Designing a nanobody against a pPIWI-associating nuclease domain protein

The target is a predicted pPIWI-associating nuclease group 2 domain-containing protein from Alphaproteobacteria, possibly just one domain of it: MATENQSRQRQIAEAVQAQEVTDTEAWSALDALSGNTVVDTVETFLEEIRIDGDAFSGPLTWYVLLRYGQGNVDQLNTSESFPGGFEGHFEDGRPVIDRMSVDVSSFYE

The starting nanobody, numbered sequentially along its chain, is: EVQLVESGGGLVQAGESLRLSCAASGSTSSIYVMGWYRQPPGKQREGVAAILRTDKPLYAESVKGRFAISKANAKNTVYLQMNSLRPEDTAVYYCKVDTIRDDYWGQGTQVTVSS

In silico complex, binder last:
């Protein structure tokens, strides 16, 4: 049986997964990496989600497809991953994601 | 602003090799992708190869194993080694660089591969 903390961690992870990528703080950094960046998925880490009262945070890994082709045929593609994080709070018992961030510094090394 | 100077095109026989060069100058510290695109006669421009700032190369499937992209960071120059050339590789080849602010294209160089 899940604890209350584990249940809330799963609820938070579901809210993270439901976020519209283009609405996130992270999107401007990811969009800049290629002419047509696609976010394939975001990985959360349930046991790393920290909850302090109504506030929560946790790490993320962003999995993206970078596309450097012309027009609709993108022949030059690469899959990349970048670390990030999220922050949020509970409002009326429901998680609200306040921020999602990404660290793309490894791309520019 | 980035300026690009391409060289190395020409007329060759099938099975031969060519090496294209593209030297970038100007605001080159902002370049994060350098690459080669080609426009075959009567067809749309298509990607050939690119190299990321991390030195990771990308290739179109049609050129994998035959073409190799590399760069000389001290010269801000990208190279395309084209081996085992085929008539279908005939195209105008364009150098392209991506910067944080804009894309820049070279003027193109003709590669013609006769059978």
């Amino acid at each position: 049986m899940a604890t209350e903390n584990q249940s809330r961690q799963r609820q938070i992870a579901e809210a993270v997964q439901a976020q519209e990528v283009t609405d996130t703080e992270a999107w401007s950094a990811l969009d800049a990496l290629s002419g047509n960046t696609v976010v394939d998925t975001v990985e959360t880490f349930l046991e790393e989600i920290r909850i302090d009262g109504d506030a929560f945070s946790g790490p993320l890994t962003w999995y993206v497809l970078l596309r450097y082709g012309q027009g609709n045929v993108d022949q030059l593609n690469t899959s990349e991953s970048f670390p990030g994080g999220f922050e949020g709070h509970f409002e009326d018992g429901r998680p609200v994601i306040d921020r999602m961030s990404v660290d793309v510094s490894s791309f520019y090394e | 602003e980035v300026q690009l100077v391409e060289s190395g095109g020409g007329l060759v026989q099938a099975g031969e090799s060519l090496r294209l060069s593209c030297a970038a100058s100007g605001s080159t510290s902002s370049i994060y992708v350098m690459g080669w695109y080609r426009q075959p006669p009567g067809k749309q421009r298509e990607g050939v190869a690119a190299i990321l700032r991390t030195d990771k190369p990308l290739y179109a499937e049609s050129v994998k194993g035959r073409f190799a992209i590399s760069k000389a960071n001290a010269k801000n120059t990208v190279y395309l080694q084209m081996n085992s050339l085929r008539p279908e590789d005939t195209a105008v080849y364009y150098c392209k660089v991506d910067t944080i602010r804009d894309d820049y294209w070279g003027q193109g160089t003709q590669v013609t591969v006769s059978s």

All structures and binding effects described here are computed predictions, not measurements.

What happens with p.Tyr32Leu + p.Asp98Tyr? The binder's Tyr32, in CDR1, hydrogen-bonds to the backbone of target Ala32 and rests against target Leu33, Phe107 and Tyr108, while its Asp98, in CDR3, only grazes target Tyr68. The calculation favors this mutant, which becomes the baseline. Leu32 keeps only the Tyr108 contact, but Tyr98 now lies against target Ser34 and Tyr68. An aromatic ring probably suits that spot better than a carboxylate, though neither substitution is tested alone.

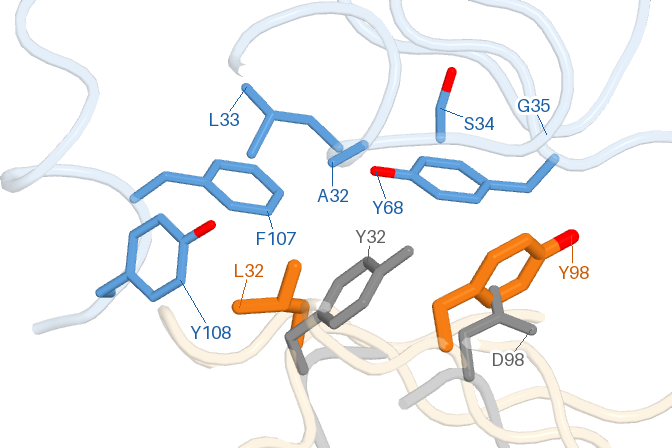
p.Tyr32Leu + p.Asp98Tyr near target Leu33, Ser34, Tyr68 and Tyr108, with old side chains gray, new ones orange and target residues blue. Dashes in these pictures mark polar contacts in a single prediction; the description keeps to bonds found in a majority of the models.

How does p.Leu32Met + p.Leu52Pro fare? The binder's Leu32 touches target Tyr108, and its Leu52, in CDR2, touches target Phe107. The pair is strongly disfavored by the calculation. No reliable binding arrangement emerges, so there are no new contacts to read. Proline restricts the backbone and may distort CDR2.

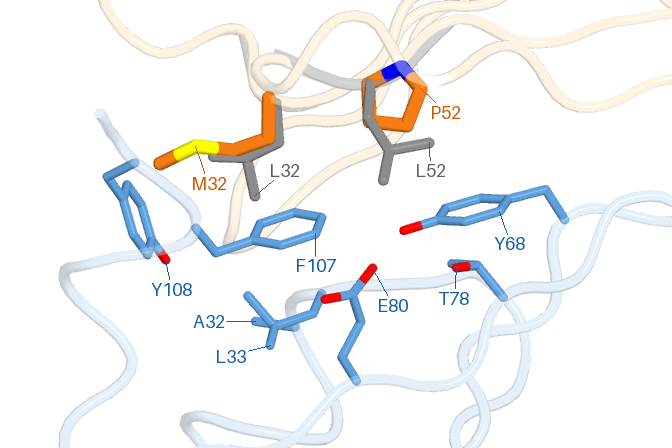
p.Leu32Met + p.Leu52Pro overlaid on the baseline pose, near target Phe107 and Tyr108.

What about p.Leu32Lys + p.Leu58Gly? Leu32 meets target Tyr108, while Leu58, in the binder's CDR2, lies across target Tyr68, Leu76, Asn77 and Thr78. The calculation heavily disfavors the mutant and cannot place it with confidence. Glycine would leave a largely nonpolar patch uncovered, and lysine brings a charge toward aromatic rings; either could be costly.

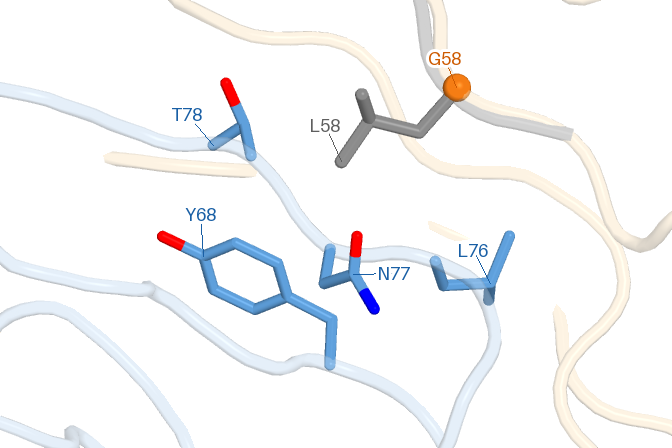
p.Leu58Gly overlaid on the baseline pose, beside target Tyr68, Leu76, Asn77 and Thr78.

Where does p.Val33Phe + p.Leu58Glu + p.Tyr98Thr lead? All three original side chains touch target Tyr68, with Val33 also reaching target Phe107, Leu58 the Leu76 to Thr78 stretch, and Tyr98 Ser34. This combination is strongly disfavored, and its docking is uncertain. Adding bulk, introducing a charge and removing a ring around one target tyrosine may well spoil the fit.

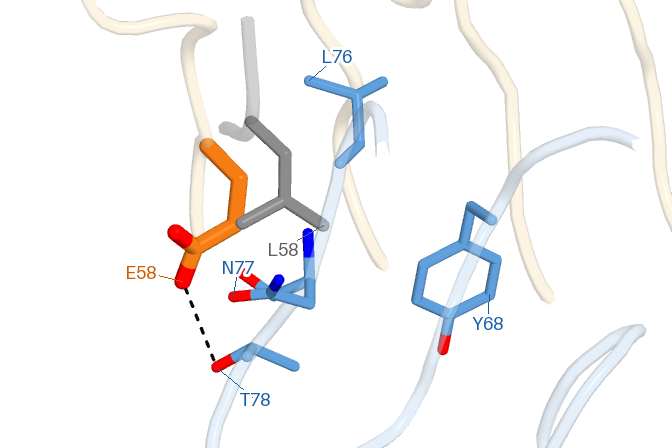
p.Leu58Glu with target Tyr68, Leu76, Asn77 and Thr78.

And p.Leu52Glu + p.Arg53His + p.Tyr98Met? Leu52 contacts target Phe107, Arg53 in CDR2 leans on target Tyr108 and hydrogen-bonds to its backbone, and Tyr98 meets target Ser34 and Tyr68. The calculation disfavors the trio by a wide margin, finding no dependable pose. Glutamate is plausibly a poor partner for a phenyl ring, and histidine may be too short to make arginine's bond.

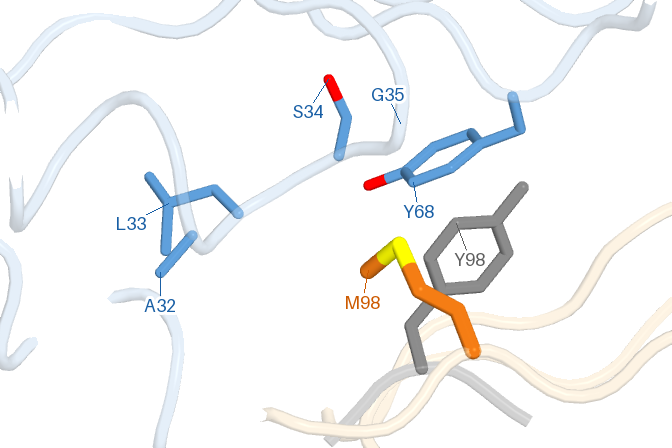
p.Tyr98Met near target Ser34, Gly35 and Tyr68.

What follows from p.Arg53Gly + p.Lys56Leu + p.Tyr98Phe? Arg53 bonds to the backbone of target Tyr108, Lys56 in CDR2 bonds to target Thr78, and Tyr98 sits against target Ser34 and Tyr68. The mutant is disfavored by the calculation. Phe98 still contacts Tyr68, along with target Gly35, but Gly53 and Leu56 hardly reach the target. Neither side chain can donate a hydrogen bond, which probably explains the decline.

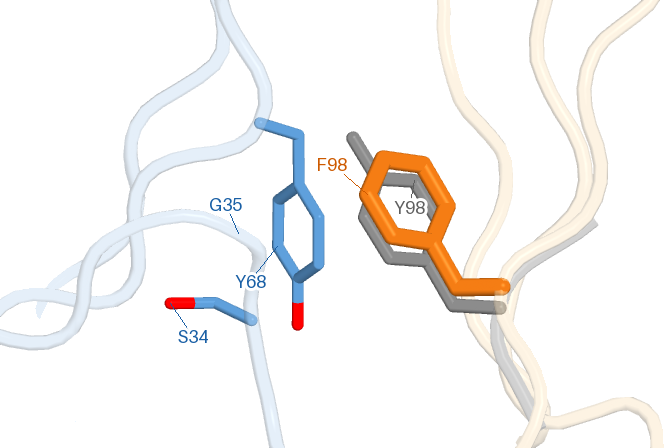
p.Tyr98Phe beside target Ser34, Gly35 and Tyr68.

How will p.Leu32Phe + p.Arg53Lys compare? Both original residues rest on target Tyr108, and Arg53 also bonds to its backbone. This mutant is favored by the calculation and takes over as the baseline. Phe32 spreads across target Leu33, Phe107 and Tyr108, while Lys53 retains the bond and adds contact with target Glu109. Broader nonpolar contact and an amine near an acid could both contribute.

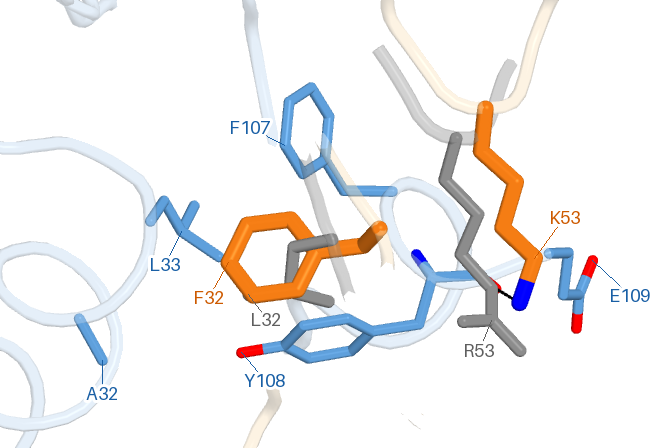
p.Leu32Phe + p.Arg53Lys with target Leu33, Phe107, Tyr108 and Glu109.

What does p.Phe32Gly + p.Tyr59Phe + p.Ile100Leu do? Phe32 covers target Leu33, Phe107 and Tyr108, Tyr59 in CDR2 skims target Gln75 and Leu76, and Ile100 in CDR3 touches Tyr108. The calculation is essentially indifferent, so the baseline stays. Phe59 and Leu100 behave like their predecessors, whereas Gly32 gives up most of the ring's contact. The contacts do not explain why this costs so little, but a ring at binder position 32 appears dispensable.

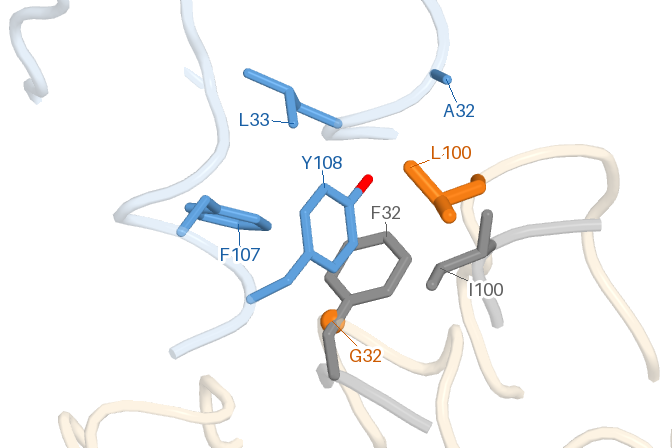
p.Phe32Gly and p.Ile100Leu near target Leu33, Phe107 and Tyr108.

Now, what of p.Leu52Trp + p.Leu58Val? In this baseline Leu52 bridges target Tyr68 and Phe107, and Leu58 spans target Tyr68 and Leu76 to Thr78. The calculation strongly disfavors the pair and settles on no trustworthy complex. Both replacements are hydrophobic, which suggests that size and shape matter too: tryptophan is much larger than leucine, and valine shorter.

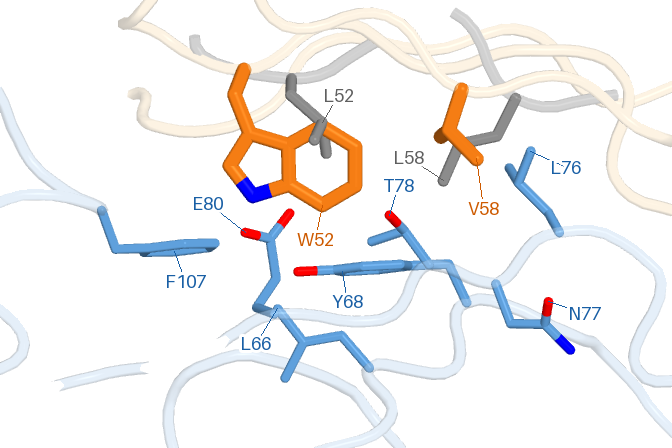
p.Leu52Trp + p.Leu58Val among target Tyr68, Leu76, Thr78 and Phe107.

What if the same positions receive p.Leu52Asp + p.Leu58Ile? The leucines share target Tyr68, with Leu52 extending to target Phe107 and Leu58 to target Leu76, Asn77 and Thr78. This mutant is sharply disfavored. Ile58 keeps leucine's partners, but Asp52 loses Tyr68 and sits close to target Glu80, and the binder's Lys53 loses its backbone bond. Repulsion between the acids is a likely contributor, despite a new salt bridge from binder Lys56 to Glu80.

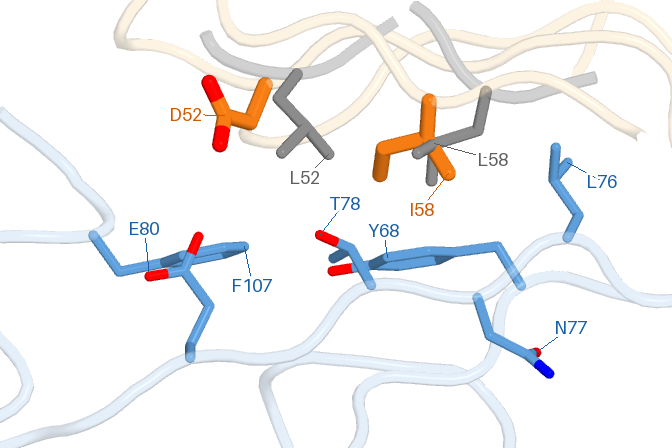
p.Leu52Asp + p.Leu58Ile with target Tyr68, Thr78, Glu80 and Phe107.

How is p.Phe32Lys + p.Leu52Tyr + p.Lys53Arg received? Phe32 lies on target Leu33, Phe107 and Tyr108, Leu52 on target Tyr68 and Phe107, and Lys53 engages target Tyr108 and Glu109. It is heavily disfavored by the calculation, with no convincing pose. Earlier baselines accommodate Arg53, so suspicion falls on the charge at binder position 32 or the bulk at 52.

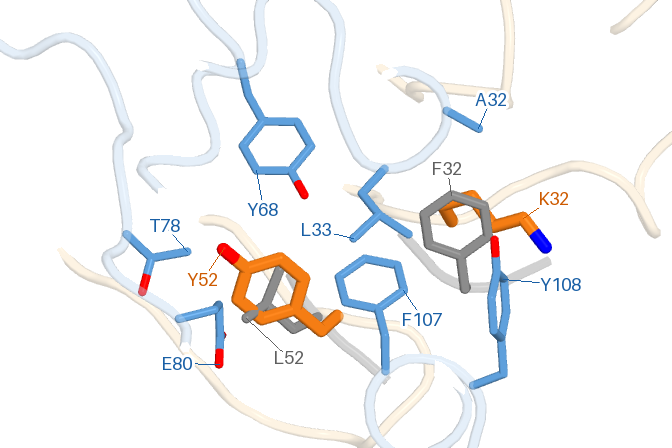
p.Phe32Lys and p.Leu52Tyr near target Leu33, Tyr68, Phe107 and Tyr108.

What comes of p.Thr54Arg + p.Asp55Gly + p.Ile100Arg? The binder's Thr54 and Asp55, in CDR2, have no consistent target partner in this baseline, and Ile100 touches target Tyr108. The calculation favors the mutant, and it is carried forward as the baseline. Arg54 forms a salt bridge with target Glu80, Arg100 maintains the Tyr108 contact, and Gly55 stays clear. The bridge is a plausible reason, as is a more positive binder facing an acidic target, but the contributions cannot be separated.

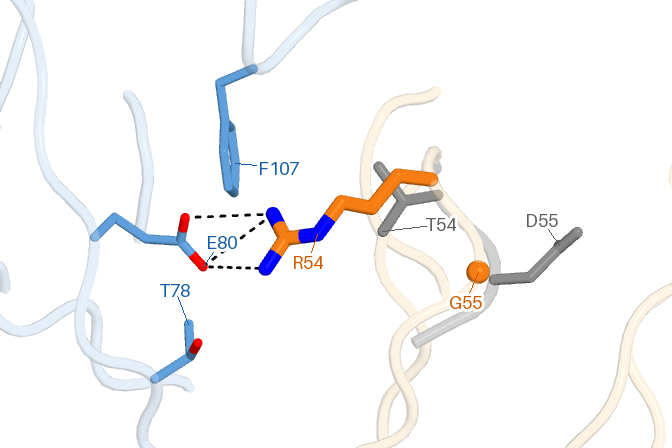
p.Thr54Arg and p.Asp55Gly near target Thr78, Glu80 and Phe107.

What would p.Leu52Asn + p.Arg54Thr change? Leu52 rests against target Tyr68 and Phe107, and Arg54 pairs with target Glu80. The result is strongly disfavored. Asn52 has no lasting contact, Thr54 merely brushes target Glu109, and the binder's Val33 and Lys53 lose their packing against target Phe107 and Tyr108, respectively. Since earlier baselines carry Thr54, losing the nonpolar leucine probably adds to the cost of the broken bridge.

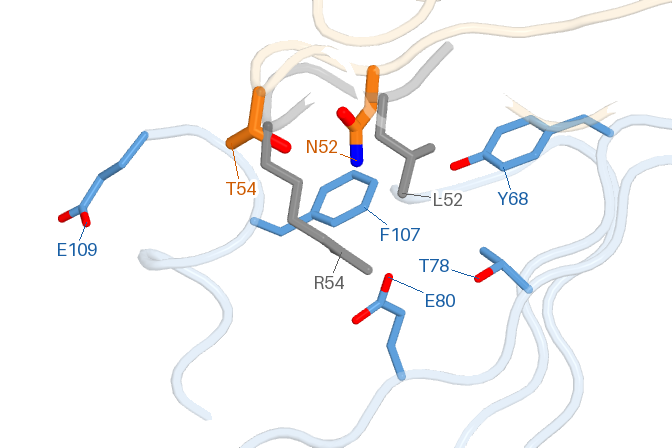
p.Leu52Asn + p.Arg54Thr with target Tyr68, Glu80, Phe107 and Glu109.

And how does p.Leu52Ser + p.Arg100Leu do? Leu52 contacts target Tyr68 and Phe107, while Arg100 lies against target Tyr108. The calculation disfavors it. Leu100 preserves the Tyr108 contact, but Ser52 scarcely reaches Phe107, and the binder's Arg54 loses its bridge to target Glu80. Leucine at 52 may therefore help position its CDR2 neighbors as well as covering the target's rings.

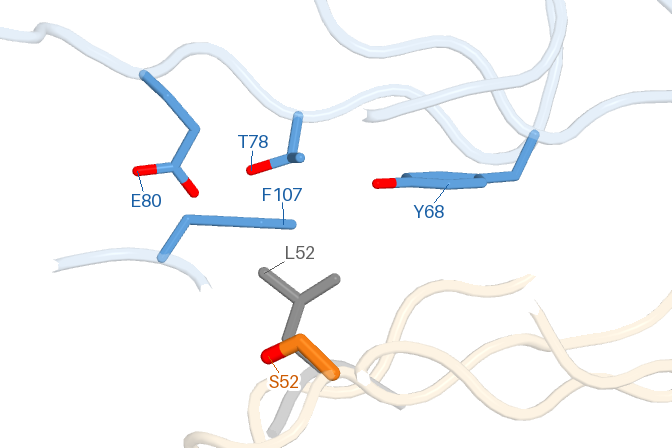
p.Leu52Ser near target Tyr68, Thr78, Glu80 and Phe107.

What is the effect of p.Arg54Asn + p.Leu58Arg + p.Tyr59Leu? Arg54 pairs with target Glu80, Leu58 covers target Tyr68 and Leu76 to Thr78, and Tyr59 lightly touches target Gln75 and Leu76. The mutant is disfavored by a large margin. The binder shifts: Asn54 bonds to the backbone of target Ser106, Arg58 bonds to target Asn77 and Thr78, and Leu59 loses touch. Framework residue Tyr37 also gives up its bond to the target's Tyr68 backbone. The new hydrogen bonds apparently cannot replace the original fit and salt bridge.

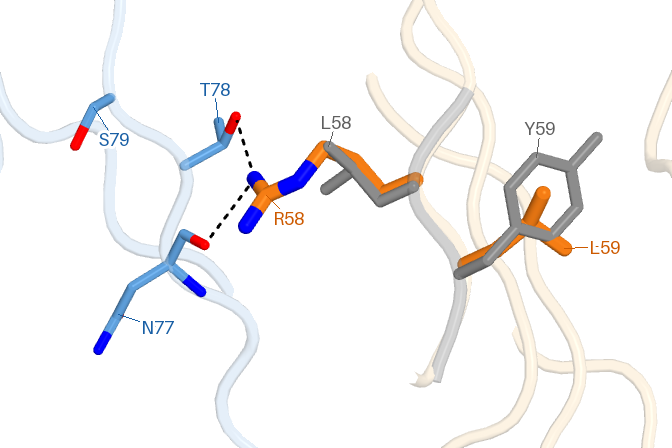
p.Leu58Arg and p.Tyr59Leu near target Asn77, Thr78 and Ser79, with the baseline binder overlaid on the mutant's pose.

Where does p.Leu58Met + p.Arg100Ser stand? Leu58 meets target Tyr68, Leu76, Asn77 and Thr78, and Arg100 meets target Tyr108. The pair is disfavored by the calculation. Met58 retains leucine's partners, whereas Ser100 no longer holds any steady contact. Serine is probably too short to reach Tyr108, although methionine's greater flexibility could also carry a cost.

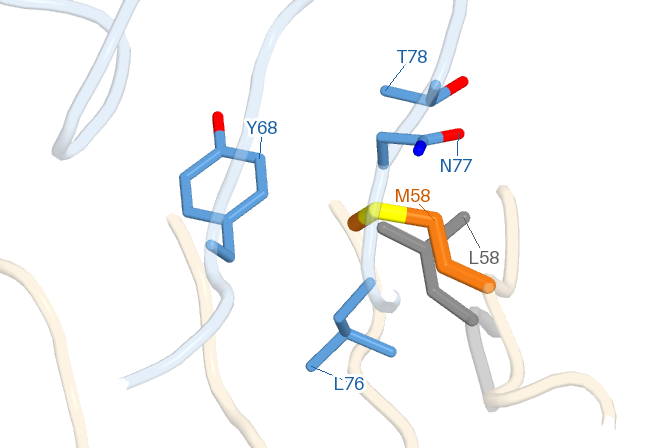
p.Leu58Met against target Tyr68, Leu76, Asn77 and Thr78.

What happens with p.Phe32Ile + p.Leu52Trp? Phe32 rests on target Leu33, Phe107 and Tyr108, and Leu52 on target Tyr68 and Phe107. The calculation strongly disfavors this mutant. Trp52 hydrogen-bonds to Tyr68 and extends to target Leu76 and Thr78, but Ile32 trades Leu33 and Tyr108 for Tyr68. The binder's Lys53 also lets go of Tyr108, and its Val33 of Phe107. The large indole seems to gain its contacts at its neighbors' expense.

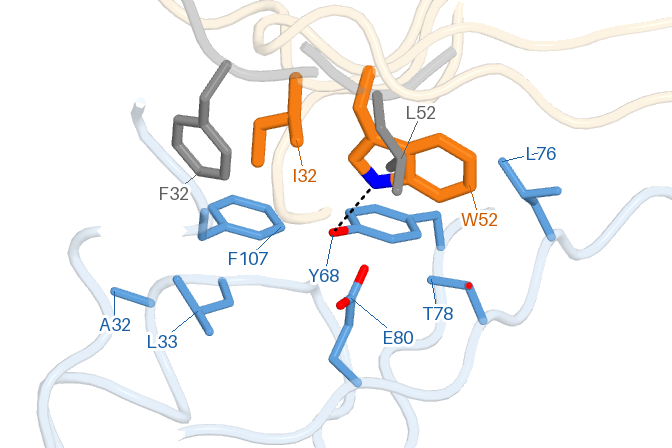
p.Phe32Ile + p.Leu52Trp among target Leu33, Tyr68, Leu76, Thr78 and Phe107.

The best design overall is thus the standing baseline, which differs from the start by p.Tyr32Phe + p.Arg53Lys + p.Thr54Arg + p.Asp55Gly + p.Asp98Tyr + p.Ile100Arg. The calculation strongly favors it over the starting nanobody and predicts its interface with confidence.

Its sequence is: EVQLVESGGGLVQAGESLRLSCAASGSTSSIFVMGWYRQPPGKQREGVAAILKRGKPLYAESVKGRFAISKANAKNTVYLQMNSLRPEDTAVYYCKVYTRRDDYWGQGTQVTVSS

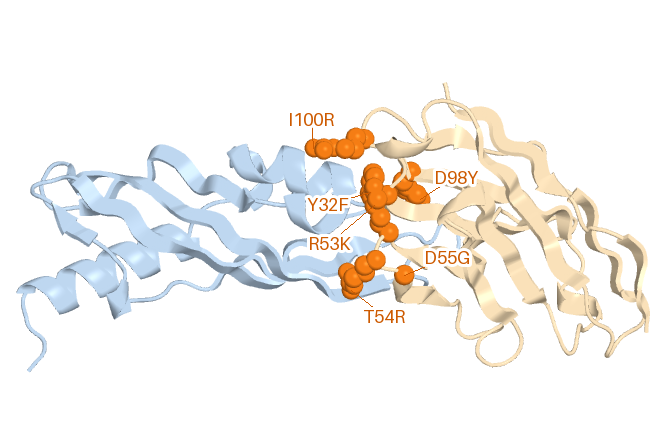
The final complex, with the target pale blue, the binder pale orange and side chains that differ from the start as orange spheres.

So what does this target want? The predictions favor nonpolar cover for its Tyr68, Phe107 and Tyr108, supplied by binder Val33, Leu52, Leu58, Tyr98 and Phe32, although that last ring seems optional. Leucine looks especially suitable at binder positions 52 and 58: every mutant replacing either is disfavored, albeit always alongside other substitutions.

Around this core, the predictions favor long, positive side chains: binder Lys53 at the target's Tyr108 backbone, Arg54 at target Glu80, Lys56 at target Thr78, and Arg100 against Tyr108, where isoleucine and leucine also reach. The binder's framework completes the interface, with Tyr37, Gly47 and Glu61 hydrogen-bonding to target Tyr68, Asn72 and Gln75, and Trp105 resting on target Gln70. The calculation argues against an acid near target Glu80, polar or bulky residues at binder position 52, charge or lost bulk at 58, and lysine at 32.